Interviewer: The target is the ATPase component of a bacterial ABC transporter, possibly just one domain: MGGYHDARGQQAQSLATKQSKVKSEADVAVTKAETVKRGSNKLSYNLQRELEGLPQRLEELEASLESLQAQVADASFFSQPHDHTQKVLADMAQAEQALEEAFERWEYLEALKNGA

The starting binder is a nanobody, numbered sequentially along its chain: QVQLVESGGGLVQAGGSLTLSCVASGRTSSIILTGWFRQAPGKEREFVAAILLSYSITNYADSVKGRFTISRDDAKNTVYLQMNSLKPEETAVYYCAAIVASSSGSGVKFNDYWGQGTQVTVSS

How does it sit?

Designer: Against a largely helical surface. The binder's Leu33, Phe37, Ala97, Ile99, Asp112 and Trp114 gather around the target's Phe78. CDR2 reaches target residues including Ala12, Gln69 and Met92, while CDR3 meets Gln86 and Leu89. Every structure and binding effect here is a computed estimate, untested by experiment.

Interviewer: Give me a call on Phe110Gly: keep, cut, or indifferent?

Designer: Indifferent; predicted binding is flat, so the start remains our reference, the design to beat. This CDR3 residue loses its backbone hydrogen bond to the target's Gln86 and its contact with Leu89. The binder shifts and finds new contacts, perhaps compensating.

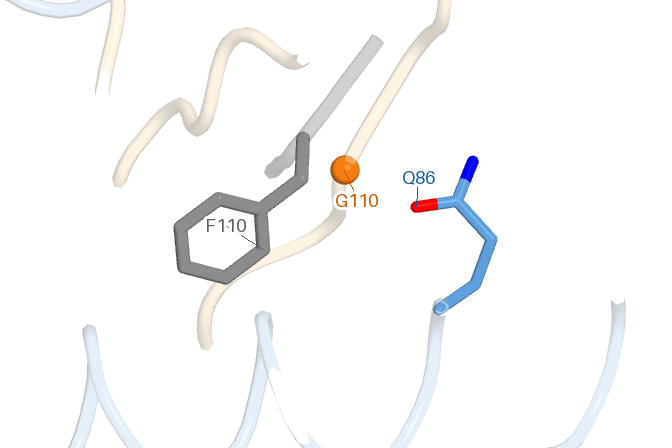
Phe110Gly near Gln86, with the old binder overlaid on the new pose; old side chains are gray, new ones orange and target residues blue. In every panel, a dashed line is a polar contact in that particular model; the description keeps to bonds found in a majority of the models.

Interviewer: Good or bad for binding: Leu33Tyr?

Designer: Bad, by prediction. The CDR1 leucine lies against the target's Val72 and Phe78. Tyrosine yields no reliable pose, possibly because its ring is too bulky there.

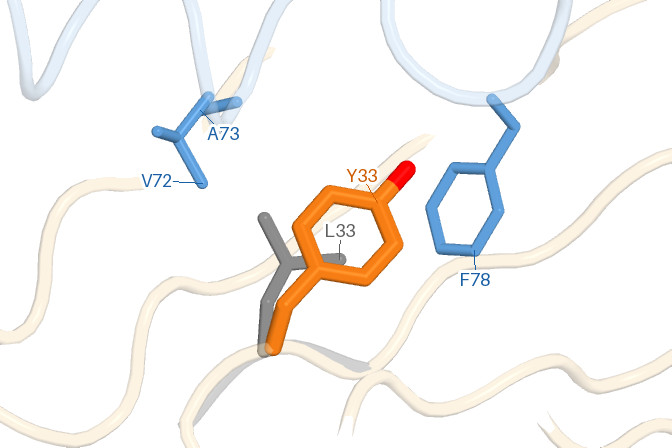
Leu33Tyr overlaid on the earlier pose, with Val72, Ala73 and Phe78.

Interviewer: Would Ala101Gln/Val108Leu hurt the binder's grip?

Designer: No, it is predicted to improve it, and becomes the reference. Neither CDR3 position had a lasting contact. Now the pose shifts, Gln101 hydrogen-bonds to the target's Arg8, and the longer Leu108 reaches Ala90. Either edit could be responsible.

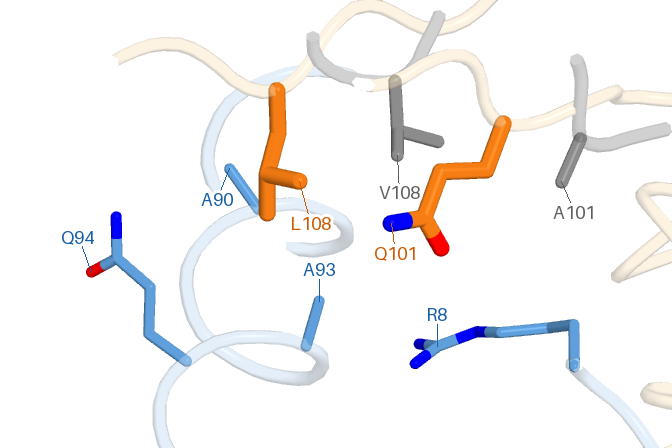
Ala101Gln/Val108Leu with Arg8, Ala90, Ala93 and Gln94.

Interviewer: Keep, cut, or indifferent on Leu52Asn?

Designer: Cut; modelled binding worsens sharply. This CDR2 leucine rests against the target's Val72 and Met92, and asparagine leaves the pose uncertain. A polar amide probably suits those greasy neighbours poorly.

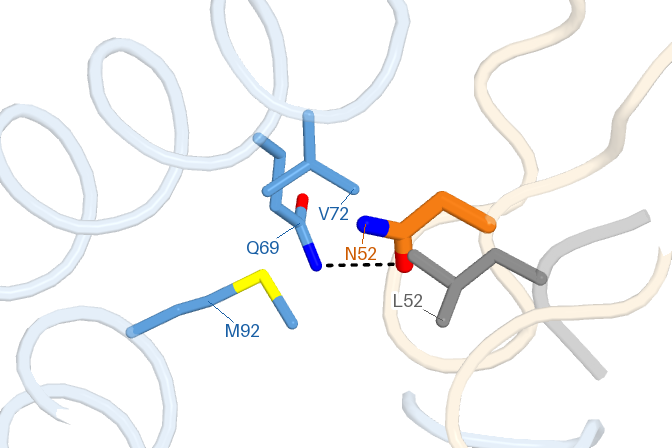
Leu52Asn with Gln69, Val72 and Met92.

Interviewer: Is Ile57Val good or bad?

Designer: Neither, in the model, so Ile57 stays. The shorter CDR2 side chain keeps the target's Ala73 but loses Gln69, apparently a dispensable contact.

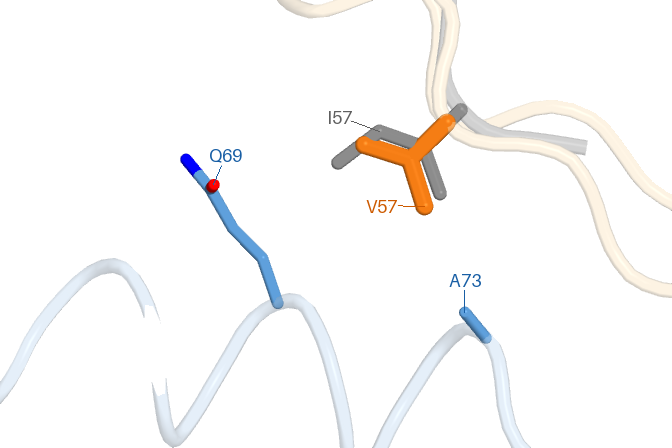
Ile57Val with Gln69 and Ala73.

Interviewer: Would Ser54Thr weaken binding?

Designer: No, binding should hold steady, and the reference stands. This CDR2 serine touches the target's Ala12, whereas threonine only grazes Glu96. The extra methyl seems to offer little.

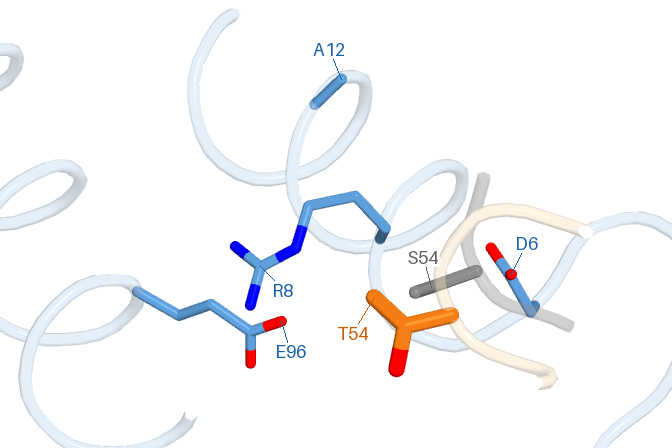
Ser54Thr with Asp6, Arg8, Ala12 and Glu96.

Interviewer: Your call on Leu33Ile?

Designer: Keep; predicted binding improves, giving a new reference. Both isomers contact the target's Phe78. Elsewhere, the binder's Asn77 gains Met1 and its Asn59 loses a hydrogen bond. Isoleucine's earlier branching may fit better, though the contacts don't settle it.

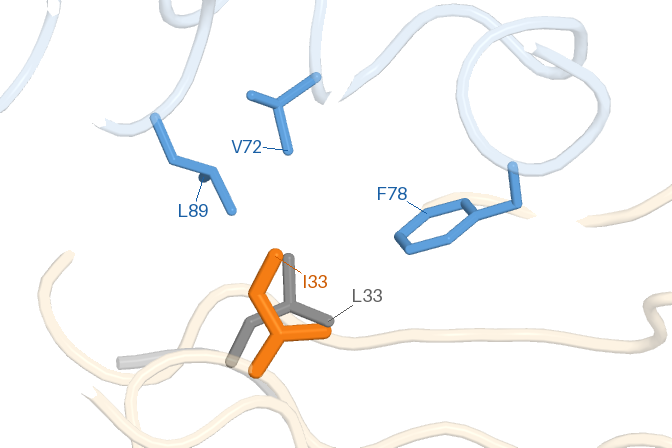
Leu33Ile with Val72, Phe78 and Leu89.

Interviewer: Good or bad: Phe110Ser?

Designer: Neither, by prediction, so Phe110 remains. Serine still touches the target's Gln86 but gives up the backbone hydrogen bond, along with Leu89 and Ala90. A new hydrogen bond from the binder's Gln101 to Leu89's backbone may offset that.

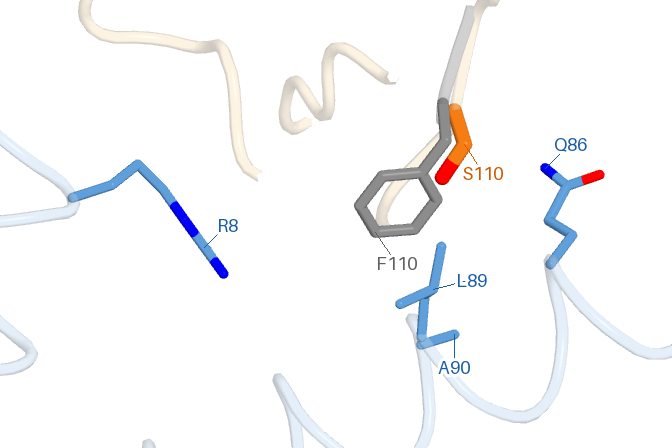
Phe110Ser with Arg8, Gln86, Leu89 and Ala90.

Interviewer: Would Leu52Met/Phe110Leu hurt?

Designer: Yes, it is expected to weaken binding. Both residues keep their hydrophobic partners, but position 110 loses its hydrogen bond to the target's Gln86, and the binder's Gln101 loses its bond to Arg8. This pair alone can't tell us which edit matters.

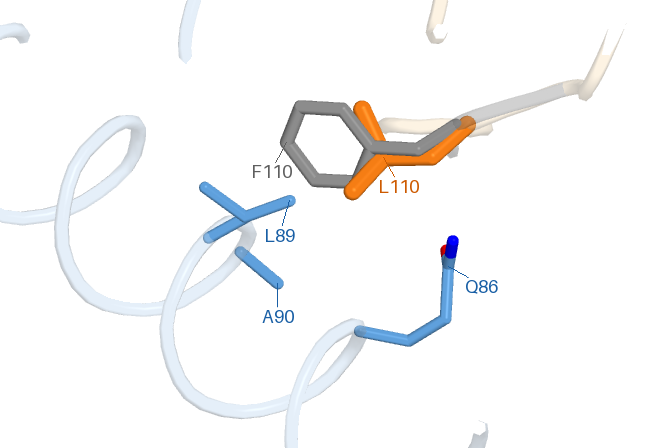
Phe110Leu with Gln86, Leu89 and Ala90, the old binder overlaid on the new pose.

Interviewer: Keep or cut Ser29Tyr?

Designer: Indifferent; computed binding is flat, so serine stays. It touches the target's Asp6 from CDR1, while tyrosine finds no consistent partner. That contact appears to matter little.

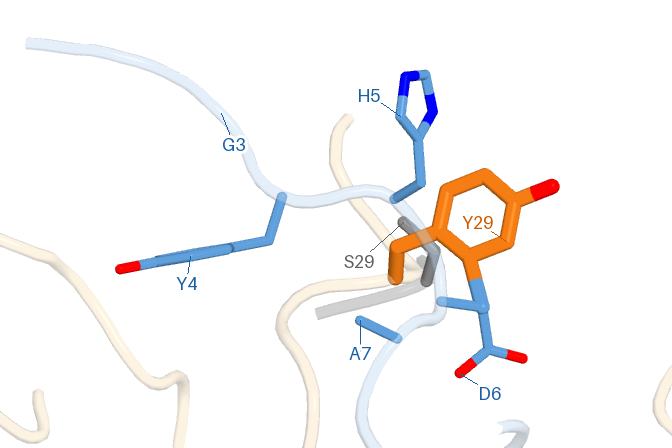
Ser29Tyr with the target stretch from Gly3 to Ala7.

Interviewer: Is Phe110Leu alone good or bad?

Designer: Bad, the model says, so this edit could account for the earlier pair's decline. Leucine keeps the target's Gln86 and Leu89 but loses Ala90 and the backbone hydrogen bond. Serine lost those too without a penalty, so the losses alone don't explain it.

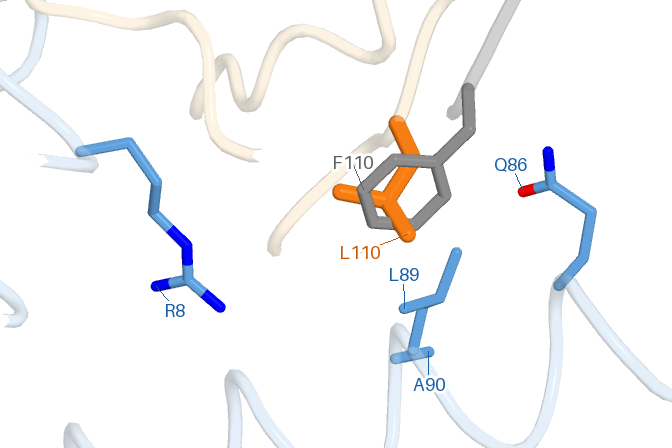
Phe110Leu with Arg8, Gln86, Leu89 and Ala90.

Interviewer: Would Ser54Arg loosen the grip?

Designer: No, it should tighten it, and this becomes the reference. Serine only skims the target here. Arginine stretches along Gln11, Ala12 and Leu15 and forms a salt bridge with Glu96. Its reach and positive charge plausibly supply what threonine could not.

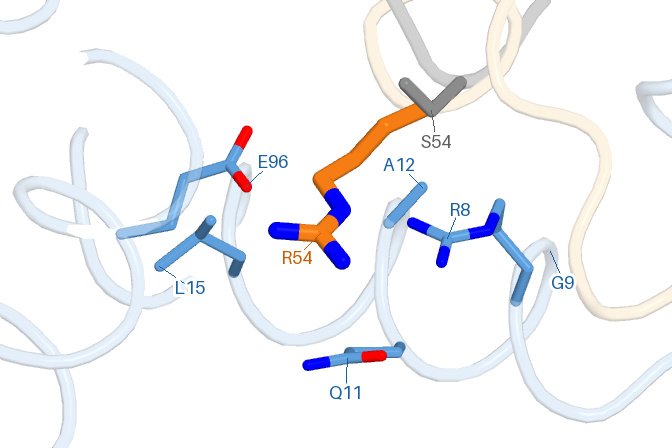
Ser54Arg with Gln11, Ala12, Leu15 and Glu96.

Interviewer: What's the call on Asp112Tyr?

Designer: Keep; modelled binding improves, and the reference moves again. By now this CDR3 aspartate has no stable contact. Tyrosine merely brushes the target's Phe78, and some CDR2 contacts disappear. An aromatic neighbour may suit Phe78, but the contacts offer little explanation.

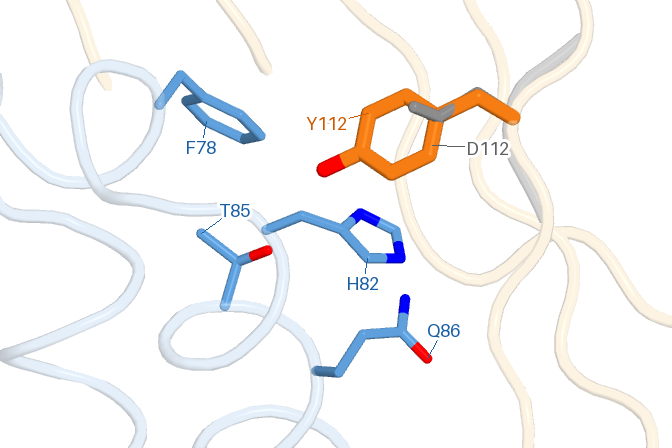
Asp112Tyr with Phe78, His82, Thr85 and Gln86.

Interviewer: Good or bad for binding: Tyr112Arg?

Designer: Very bad, by prediction. Arginine brushes the target's Phe78 just as tyrosine does, and contacts even appear elsewhere. Perhaps charge is unwelcome beside that ring, which would fit aspartate's showing too.

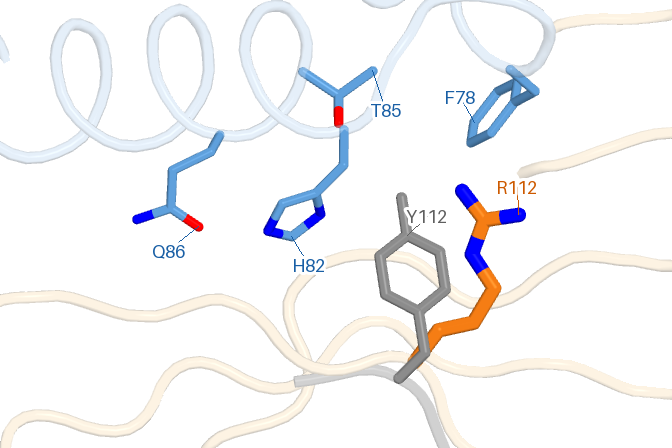
Tyr112Arg with Phe78, His82, Thr85 and Gln86.

Interviewer: Would Leu53Trp/Tyr55Phe hurt?

Designer: Yes, predicted binding weakens greatly. In CDR2, Trp53 reaches the target's Met1 and Tyr4, where leucine only grazed Ala12. Phe55 keeps Gln69 but loses Leu15 and, lacking a hydroxyl, the hydrogen bond to Glu96. That loss is a plausible cause, but so is tryptophan's bulk.

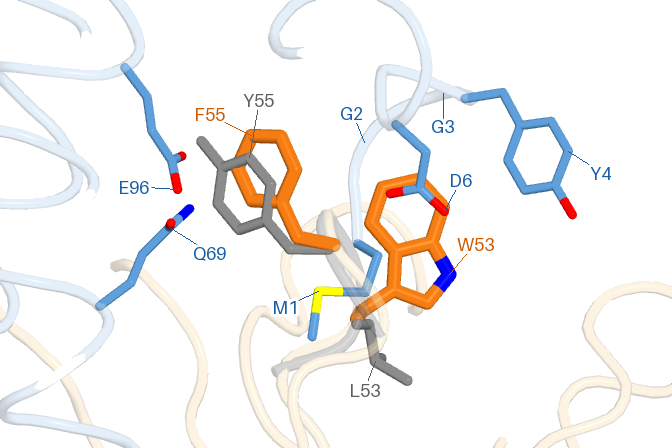
Leu53Trp/Tyr55Phe with Met1, Tyr4, Gln69 and Glu96, the old binder overlaid on the new pose.

Interviewer: Keep, cut, or indifferent on Thr58Ala/Tyr112Met?

Designer: Cut; computed binding falls steeply. Position 58 in CDR2 skims the target's Ala73 either way, while methionine loses tyrosine's light touch on Phe78. That fits a preference for a ring at 112, although Thr58Ala may contribute.

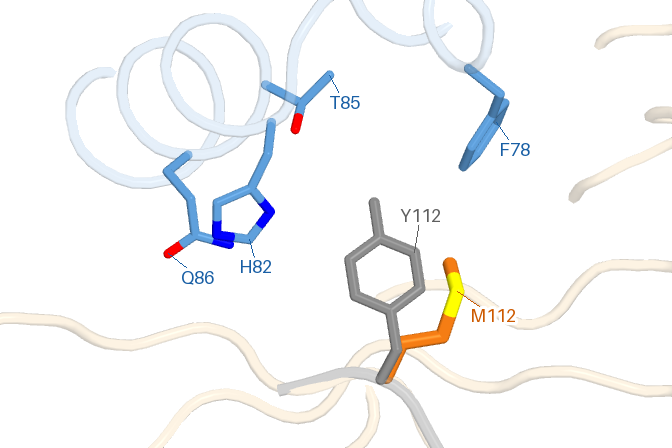
Tyr112Met with Phe78, His82, Thr85 and Gln86.

Interviewer: Is Phe110Gly good or bad on the current reference?

Designer: Very bad, in the model. Phenylalanine contacts the target's Gln86, Leu89 and Ala90, and with glycine no dependable pose emerges. The starting design tolerated this same edit, so its cost seems to depend on the surrounding residues.

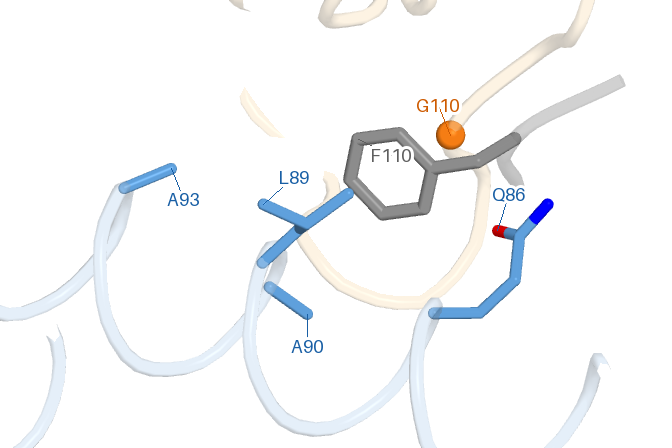
Phe110Gly with Gln86, Leu89, Ala90 and Ala93.

Interviewer: Would Ser29Ala hurt?

Designer: No, binding should be unchanged, and we stay with serine. Both residues only graze the target's Arg8, with alanine also brushing Gly3 and Tyr4. The position again looks peripheral.

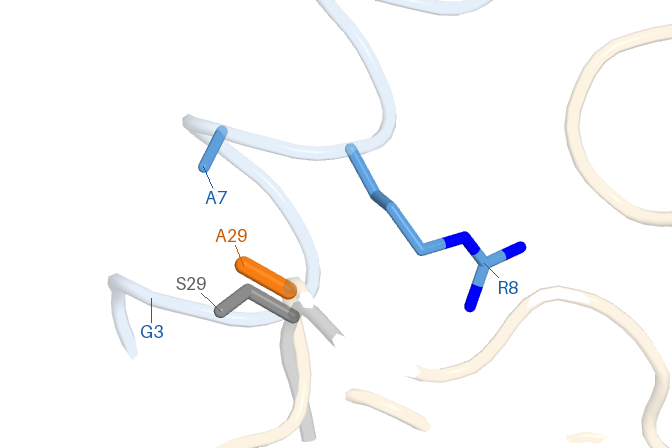
Ser29Ala with Gly3, Ala7 and Arg8.

Interviewer: Your call on Leu52Phe/Asn59Ile?

Designer: Cut; predicted binding is much worse. Phe52 still meets the target's Met92. Ile59 gains hydrophobic contact with Val72 and Phe78, but cannot make asparagine's hydrogen bonds to the backbone of Val72 and Asp74. Those lost bonds or crowding at 52 could be responsible.

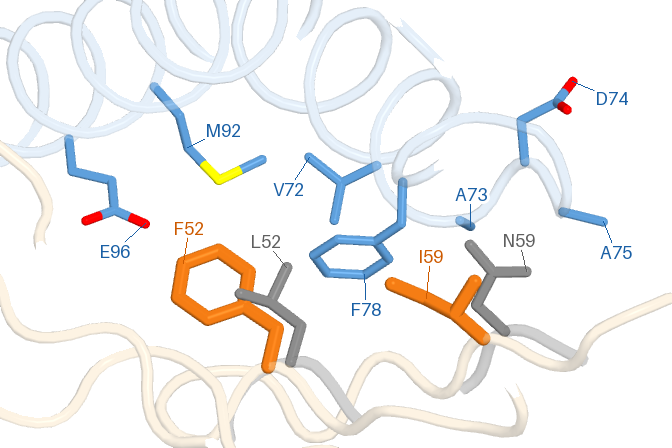
Leu52Phe/Asn59Ile with Val72, Asp74, Phe78 and Met92.

Interviewer: Which design comes out best overall?

Designer: The one carrying Leu33Ile/Ser54Arg/Ala101Gln/Val108Leu/Asp112Tyr. It is predicted to bind far better than the start, with a confidently modelled interface.

Its sequence is: QVQLVESGGGLVQAGGSLTLSCVASGRTSSIIITGWFRQAPGKEREFVAAILLRYSITNYADSVKGRFTISRDDAKNTVYLQMNSLKPEETAVYYCAAIVQSSSGSGLKFNYYWGQGTQVTVSS

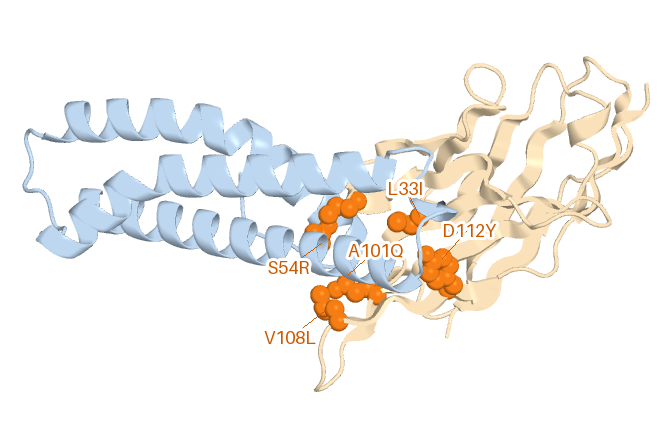
The final complex, target pale blue and binder pale orange, with side chains that differ from the start as orange spheres.

Interviewer: So what does this target want from a binder?

Designer: The predictions favor a hydrophobic cradle for the target's Phe78, built from the binder's Ile33, Phe37, Phe47, Ala50 and Ile99, with tyrosine nearby at 112. They favor leucine at 52 against Met92, and Leu108 and Phe110 along the helix bearing Gln86, Leu89 and Ala90. Leu108 arrives together with Gln101, whose Arg8 bond doesn't persist, so their separate worth is unknown.

Around that core, they favor well-placed polar groups: a long, positive Arg54 and the Tyr55 hydroxyl for the target's Glu96, and the Asn59 amide for the backbone near Val72. Support for Tyr55 and Asn59 comes from contacts and paired edits only.

Positions 29 and 57 tolerate the substitutions tried. The predictions argue against tyrosine at 33, asparagine at 52, charge at 112, and leucine or, in the improved binder, glycine at 110.